Q: What surface of the target does this nanobody cover? The target is a DUF4926 domain-containing protein from Acidobacteriota.

Target sequence: MPDVQKPKPEPGKEVVLKKLPPGLLDGLPDEDQKAIAKIVGKSVLLLQYDDIGRAELEFTDSAGVIHFIYVEPEFIEQ

Starting nanobody, numbered sequentially rather than by an antibody scheme: QVQLQESGGGLVQAGGSLRLSCAASGSIDSINPMGWYRQAPGKEREFVAAITRYGSTKYADSVKGRFTISRDNAKNTVYLQMNSLKPEDTAVYYCAVLHPSSLRPKYWGQGTQVTVSS

This is the structural model for those sequences.
Amino acid sequence: MPDVQKPKPEPGKEVVLKKLPPGLLDGLPDEDQKAIAKIVGKSVLLLQYDDIGRAELEFTDSAGVIHFIYVEPEFIEQ
Amino acid sequence: QVQLQESGGGLVQAGGSLRLSCAASGSIDSINPMGWYRQAPGKEREFVAAITRYGSTKYADSVKGRFTISRDNAKNTVYLQMNSLKPEDTAVYYCAVLHPSSLRPKYWGQGTQVTVSS
């Protein structure tokens, strides 16, 4: 269910990743963990919402690696 | 463990088309992106295309507009429709299951040869 106090950010727009959801980095390669941690507070592209309501975010890190991460809407802002 | 089975490679004339398929079996997380890499003789393996569970796609610049990646999540299968093929597309094409957060390969297929004659 979307948060009725704040409308969900619109797909196709940039959003800011406010903080890391618990467990987001678990099991990822060290390089991916570092890249995702560096993007906290930065704008990333919101592609769509998945079938359980998480935001699919895309960004490219400084090494040119493209990332897709999935975060609950409370962790992003427009 | 994950097993990847590619099919659809072969010999085709320039300007022709091929459709590659790759079925994944075993303990696969359906959230993983899947994709294709290729390696020509004497060259490094290079990214071709990737698709997320939810249909978001990325392509190498050299194949944009000619290749289309798609997936059937119910079958754990990814496809690569290759149109307007050029001799430069000649390579072994590798299916990959990628890490959940990136386009870094986690599991590789054995590869299928695509040869485009001039």

A: It covers several strands, with an adjoining loop and helix, where acidic side chains border hydrophobic ones. CDR2 lies over the target's Q48, D51 and E56, while CDR3 runs along the strand from V65 to F68 and reaches L28 and D32. All structures here are computed, as is every verdict on whether a mutation helps binding, harms it or leaves it alone.

Q: What does R104→K do in the binder's CDR3?

A: The modelled interface deteriorates. Arginine forms a salt bridge with the target's D32 and rests against V65. Lysine keeps the charge but yields no reliable pose, suggesting that arginine's reach or broad guanidinium group matters.

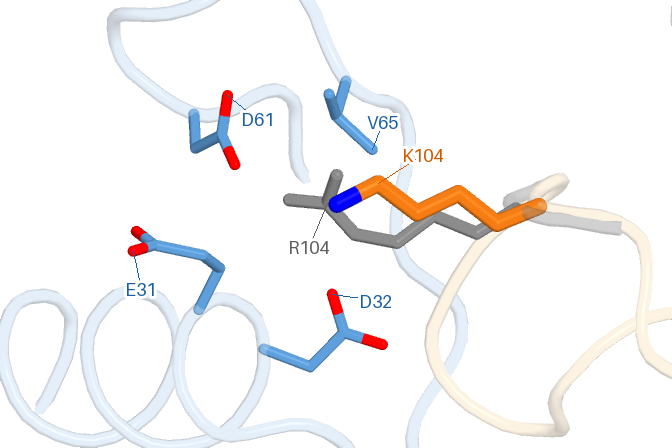
R104→K near the target's E31, D32, D61 and V65, with the old side chain gray, the new one orange and target residues blue. Only one of the repeated predictions is pictured each time, with dashes for its possible hydrogen bonds; the text counts only contacts that most of the models share.

Q: And S101→I, in the same loop?

A: It comes out behind in the prediction. Serine touches the target's L28 and hydrogen-bonds through its backbone to H67 and F68. The isoleucine variant cannot be placed with confidence, perhaps because a branched side chain crowds this close approach.

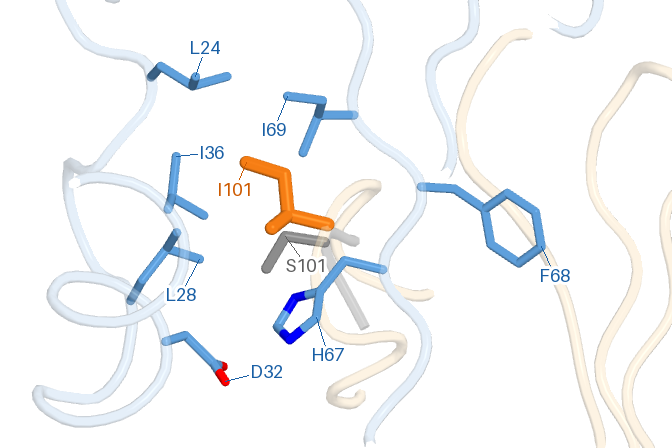
S101→I with the target's L28, D32, H67 and F68.

Q: What about S102→T together with R104→I?

A: The pair falls behind in the prediction. The binder's S102 hydrogen-bonds to the target's D32 and lies against H67, while R104 pairs with that same aspartate. The variant's pose is uncertain, and neither mutation can be blamed alone.

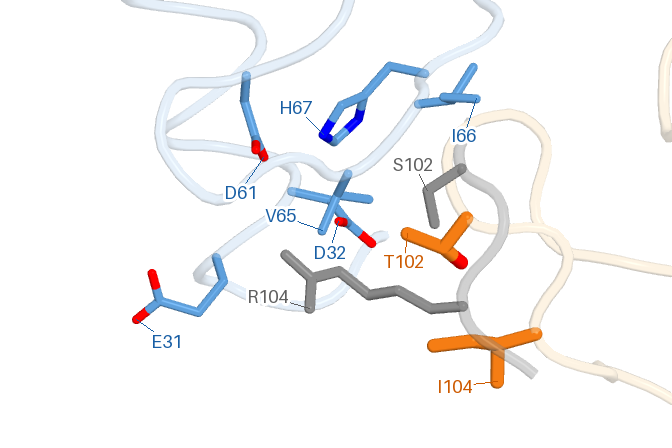
S102→T and R104→I beside the target's D32, V65 and H67.

Q: How does P100→R fare in CDR3?

A: The modelled interface improves, making this the current lead. Proline only grazes the target's L28, F68 and Y70. Arginine packs against L28 and hydrogen-bonds to the backbone of D26, so its length probably lets it engage a loop that proline hardly reaches.

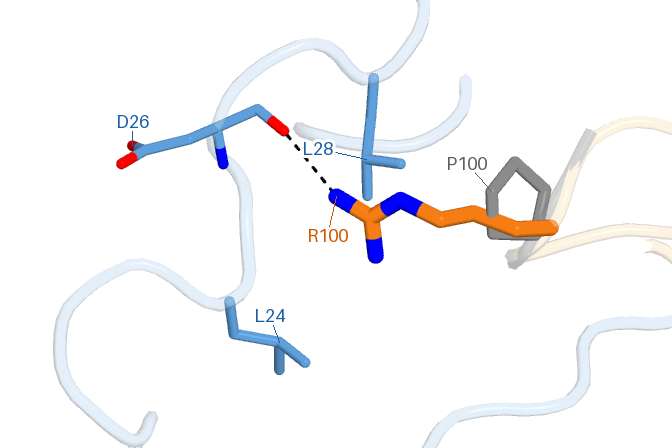
P100→R with the target's L24, D26 and L28.

Q: What happens with Y54→K in CDR2?

A: It comes out far behind in the prediction. Tyrosine sits against the target's D50 and Y70, with its backbone bonded to Q48. Lysine leaves no dependable pose. Despite the acids nearby, a positive charge may sit badly so close to the target's R54.

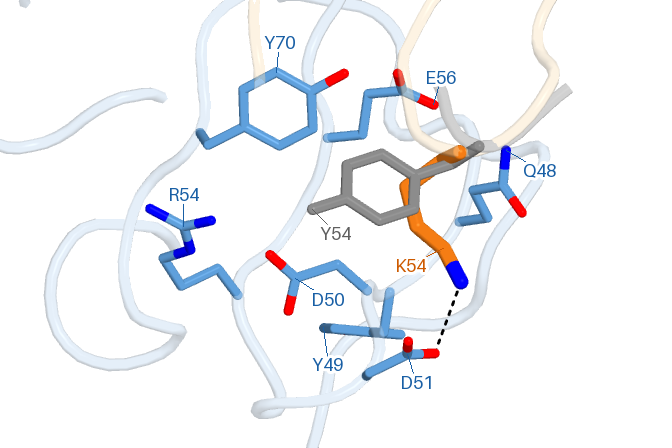
Y54→K among the target's Q48, D50, R54 and Y70.

Q: And S56→R, also in CDR2?

A: Here the modelled interface deteriorates. Serine hydrogen-bonds to the target's Q48 and E56, whereas arginine lies against L47 and F68. The binder's Y54 and R100 gain hydrogen bonds, but T52 loses its bond to E56, Y54 its bond to Q48, and K58 its contact with I66. The larger residue seems to unsettle a close polar network.

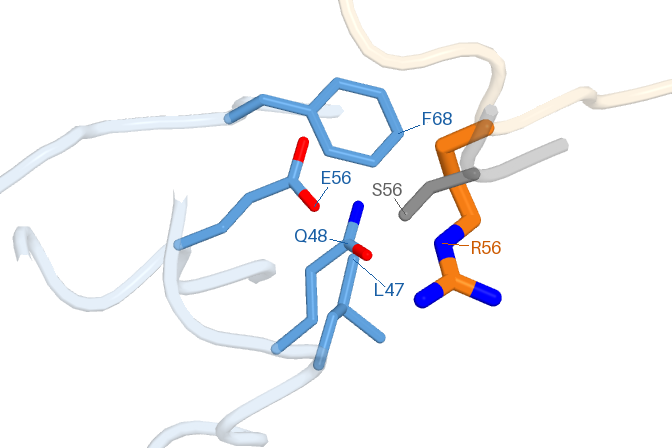
S56→R with the target's L47, Q48, E56 and F68.

Q: What does R104→Y do in CDR3?

A: The modelled interface deteriorates sharply. In the current lead, arginine forms salt bridges with the target's D32 and D61. Tyrosine cannot offer that charge, and no convincing pose emerges.

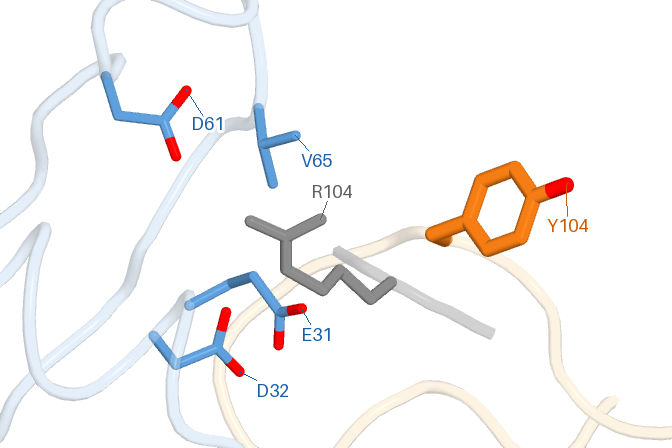
R104→Y near the target's D32, D61 and V65.

Q: How about T52→A in CDR2?

A: This variant trails the current lead in the prediction. Alanine still touches the target's F68 but lacks threonine's hydrogen bond to E56, so the hydroxyl appears useful. The binder's S101 also loses a bond it makes to D32 in the current lead.

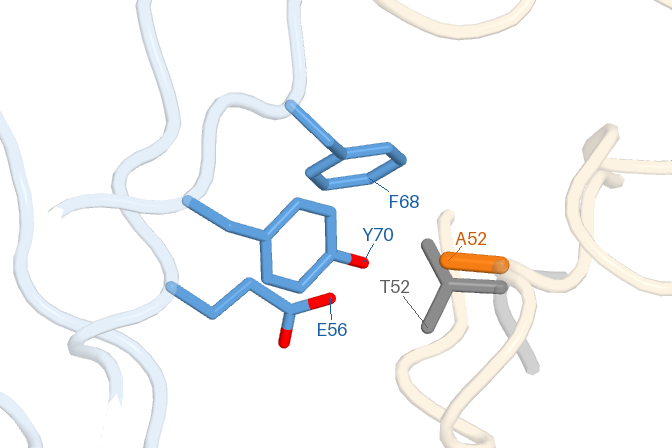
T52→A with the target's E56, F68 and Y70.

Q: What if Y54→G is combined with S101→A?

A: The combination comes out behind in the prediction. Glycine keeps the backbone bond to the target's Q48 but gives up tyrosine's packing against D50 and Y70. Alanine loses serine's bond to D32 while retaining the L28 contact and backbone bonds. The binder's R53 gains a salt bridge with D51, which apparently does not compensate.

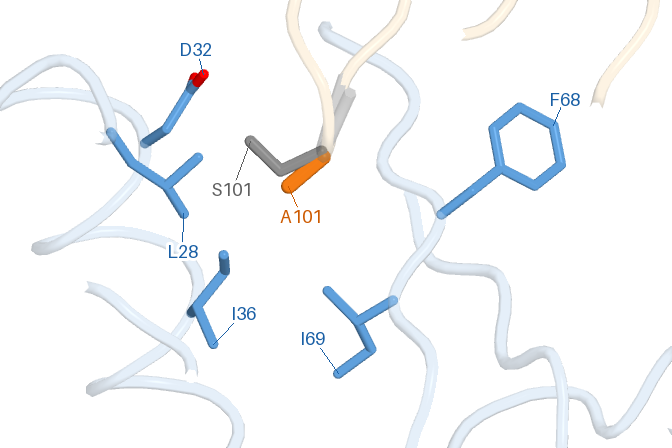
S101→A with the target's L28, D32 and F68.

Q: And R104→F in CDR3?

A: The prediction puts it far behind. Phenylalanine cannot replace the salt bridges to the target's D32 and D61, and its pose is unresolved. As with tyrosine, a neutral ring seems ill suited to this acidic patch.

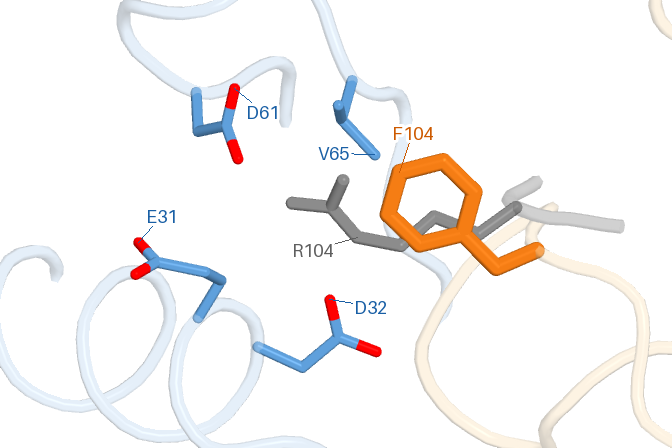
R104→F near the target's D32, D61 and V65.

Q: What about Y54→A with S101→A?

A: This pair comes out ahead in the prediction and becomes the current lead, retaining R100. The binder's A54 keeps the backbone bond to Q48 and packs against the target's Q48, D50 and Y70. A101 again loses only the D32 bond. The binder's R100 gains a bond to the L24 backbone, and R53 pairs with D51, though it also nears the target's like-charged R54.

Only position 54 differs from the glycine variant, so alanine is favored over glycine there, plausibly for its packing or stiffer backbone. The contribution of S101→A remains unknown.

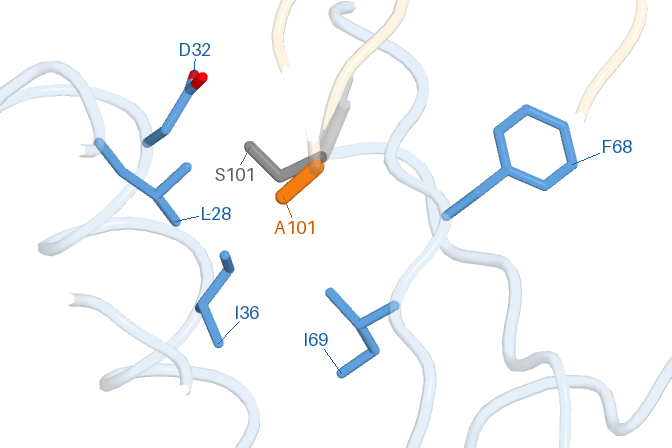
S101→A beside the target's L28, D32, I36 and F68.

Q: What does K106→E do, further along CDR3?

A: The modelled interface deteriorates. Neither residue makes a lasting contact with the target, so contacts do not explain it. Added negative charge may be unwelcome near an acidic surface.

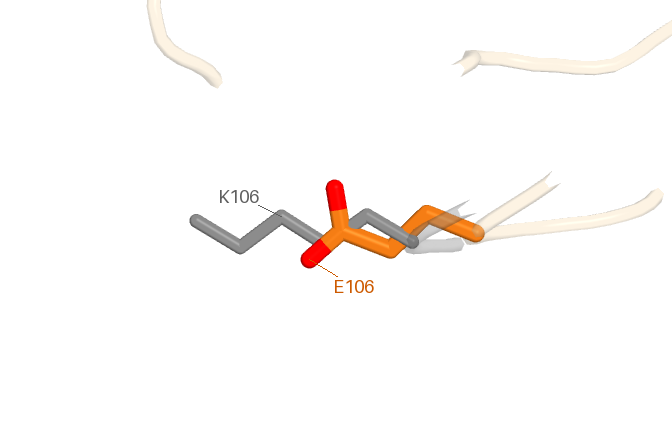
K106→E, with no target residue close enough to draw.

Q: And L98→F, near the start of CDR3?

A: The modelled interface improves greatly, and this becomes the current lead. Neither leucine nor phenylalanine touches the target consistently. The ring might support the loop's binding shape, but that is conjecture.

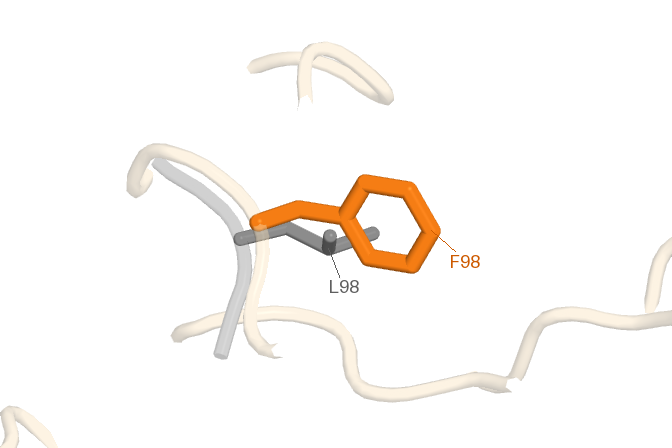
L98→F, with no target residue near enough to show.

Q: How does L103→I fare in that loop?

A: It comes out behind in the prediction. Both residues pack against the target's I66 and F68 and share a backbone hydrogen bond with I66. The unchanged contacts offer no explanation, though branching closer to the backbone may fit less well.

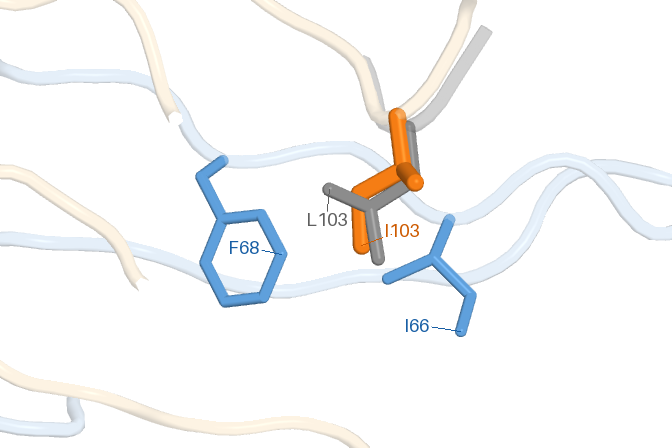
L103→I against the target's I66 and F68.

Q: What about G55→W in CDR2?

A: The modelled interface deteriorates. Tryptophan, like glycine, merely brushes the target's Q48. The binder's R53 gains a salt bridge with D50 and contact with Y70, while A54 shifts its packing from Y70 to D50. The added bulk may rearrange the loop while contributing little itself.

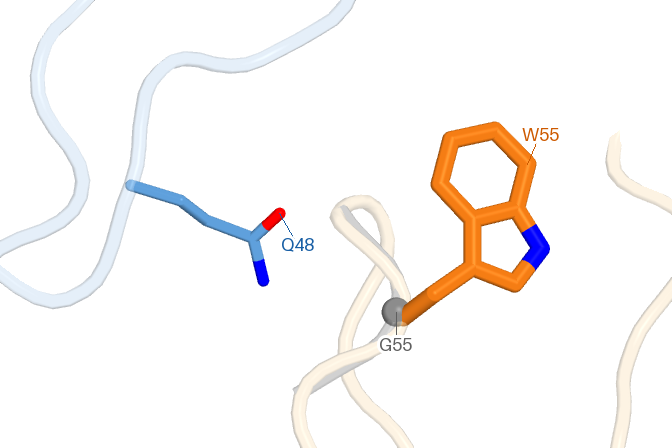
G55→W beside the target's Q48.

Q: And A101→P in CDR3?

A: It lands far behind in the prediction. Proline keeps the contact with the target's L28 and the backbone bond with F68, but loses the bond to H67, consistent with its lack of an amide hydrogen. The binder's A54 and H99 lose contact with Y70 and P29, respectively, although R104 now touches E31 and R53 moves away from the target's R54.

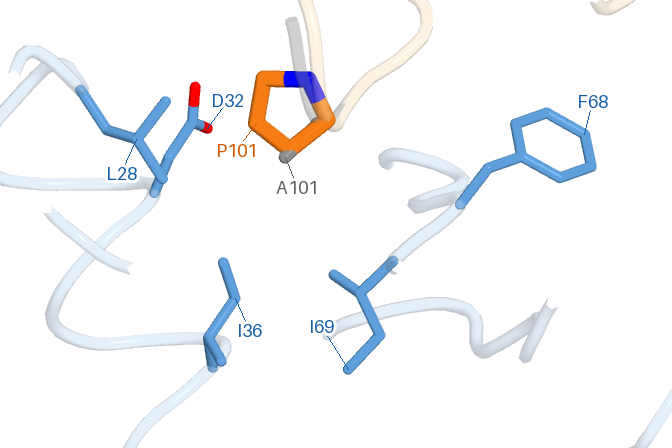
A101→P with the target's L28, D32 and F68.

Q: Which design is best overall?

A: The one carrying Y54→A, L98→F, P100→R and S101→A. It comes out far ahead of the start in the prediction, with a confidently modelled interface.

Final sequence: QVQLQESGGGLVQAGGSLRLSCAASGSIDSINPMGWYRQAPGKEREFVAAITRAGSTKYADSVKGRFTISRDNAKNTVYLQMNSLKPEDTAVYYCAVFHRASLRPKYWGQGTQVTVSS

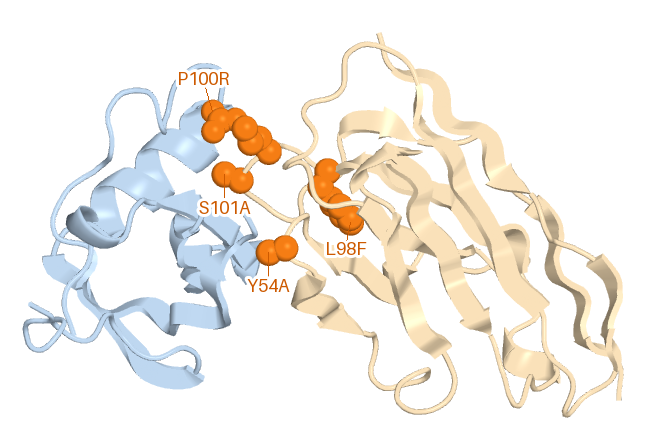
The final complex, with the target pale blue, the binder pale orange and side chains that differ from the start as orange spheres.

Q: So what does this target want from a binder?

A: The predictions favor a CDR3 that makes backbone bonds along the target's I66 to F68, with a small residue bearing an amide hydrogen at binder position 101 and leucine at 103. They favor arginine at 100, reaching the target's L24 and D26 backbone, and at 104, joining S102 in holding D32. Phenylalanine at 98 is preferred without any steady contact.

In CDR2, they favor small hydroxyl side chains at 52 and 56 for the target's E56, and alanine at 54, alongside A101, against Q48 and Y70. The binder's K58 keeps its salt bridge with E58, though no variant tests it. The predictions argue against bulk at 55 or 56, lysine or glycine at 54, isoleucine or proline at 101, glutamate at 106, and replacing R104, especially with an aromatic ring.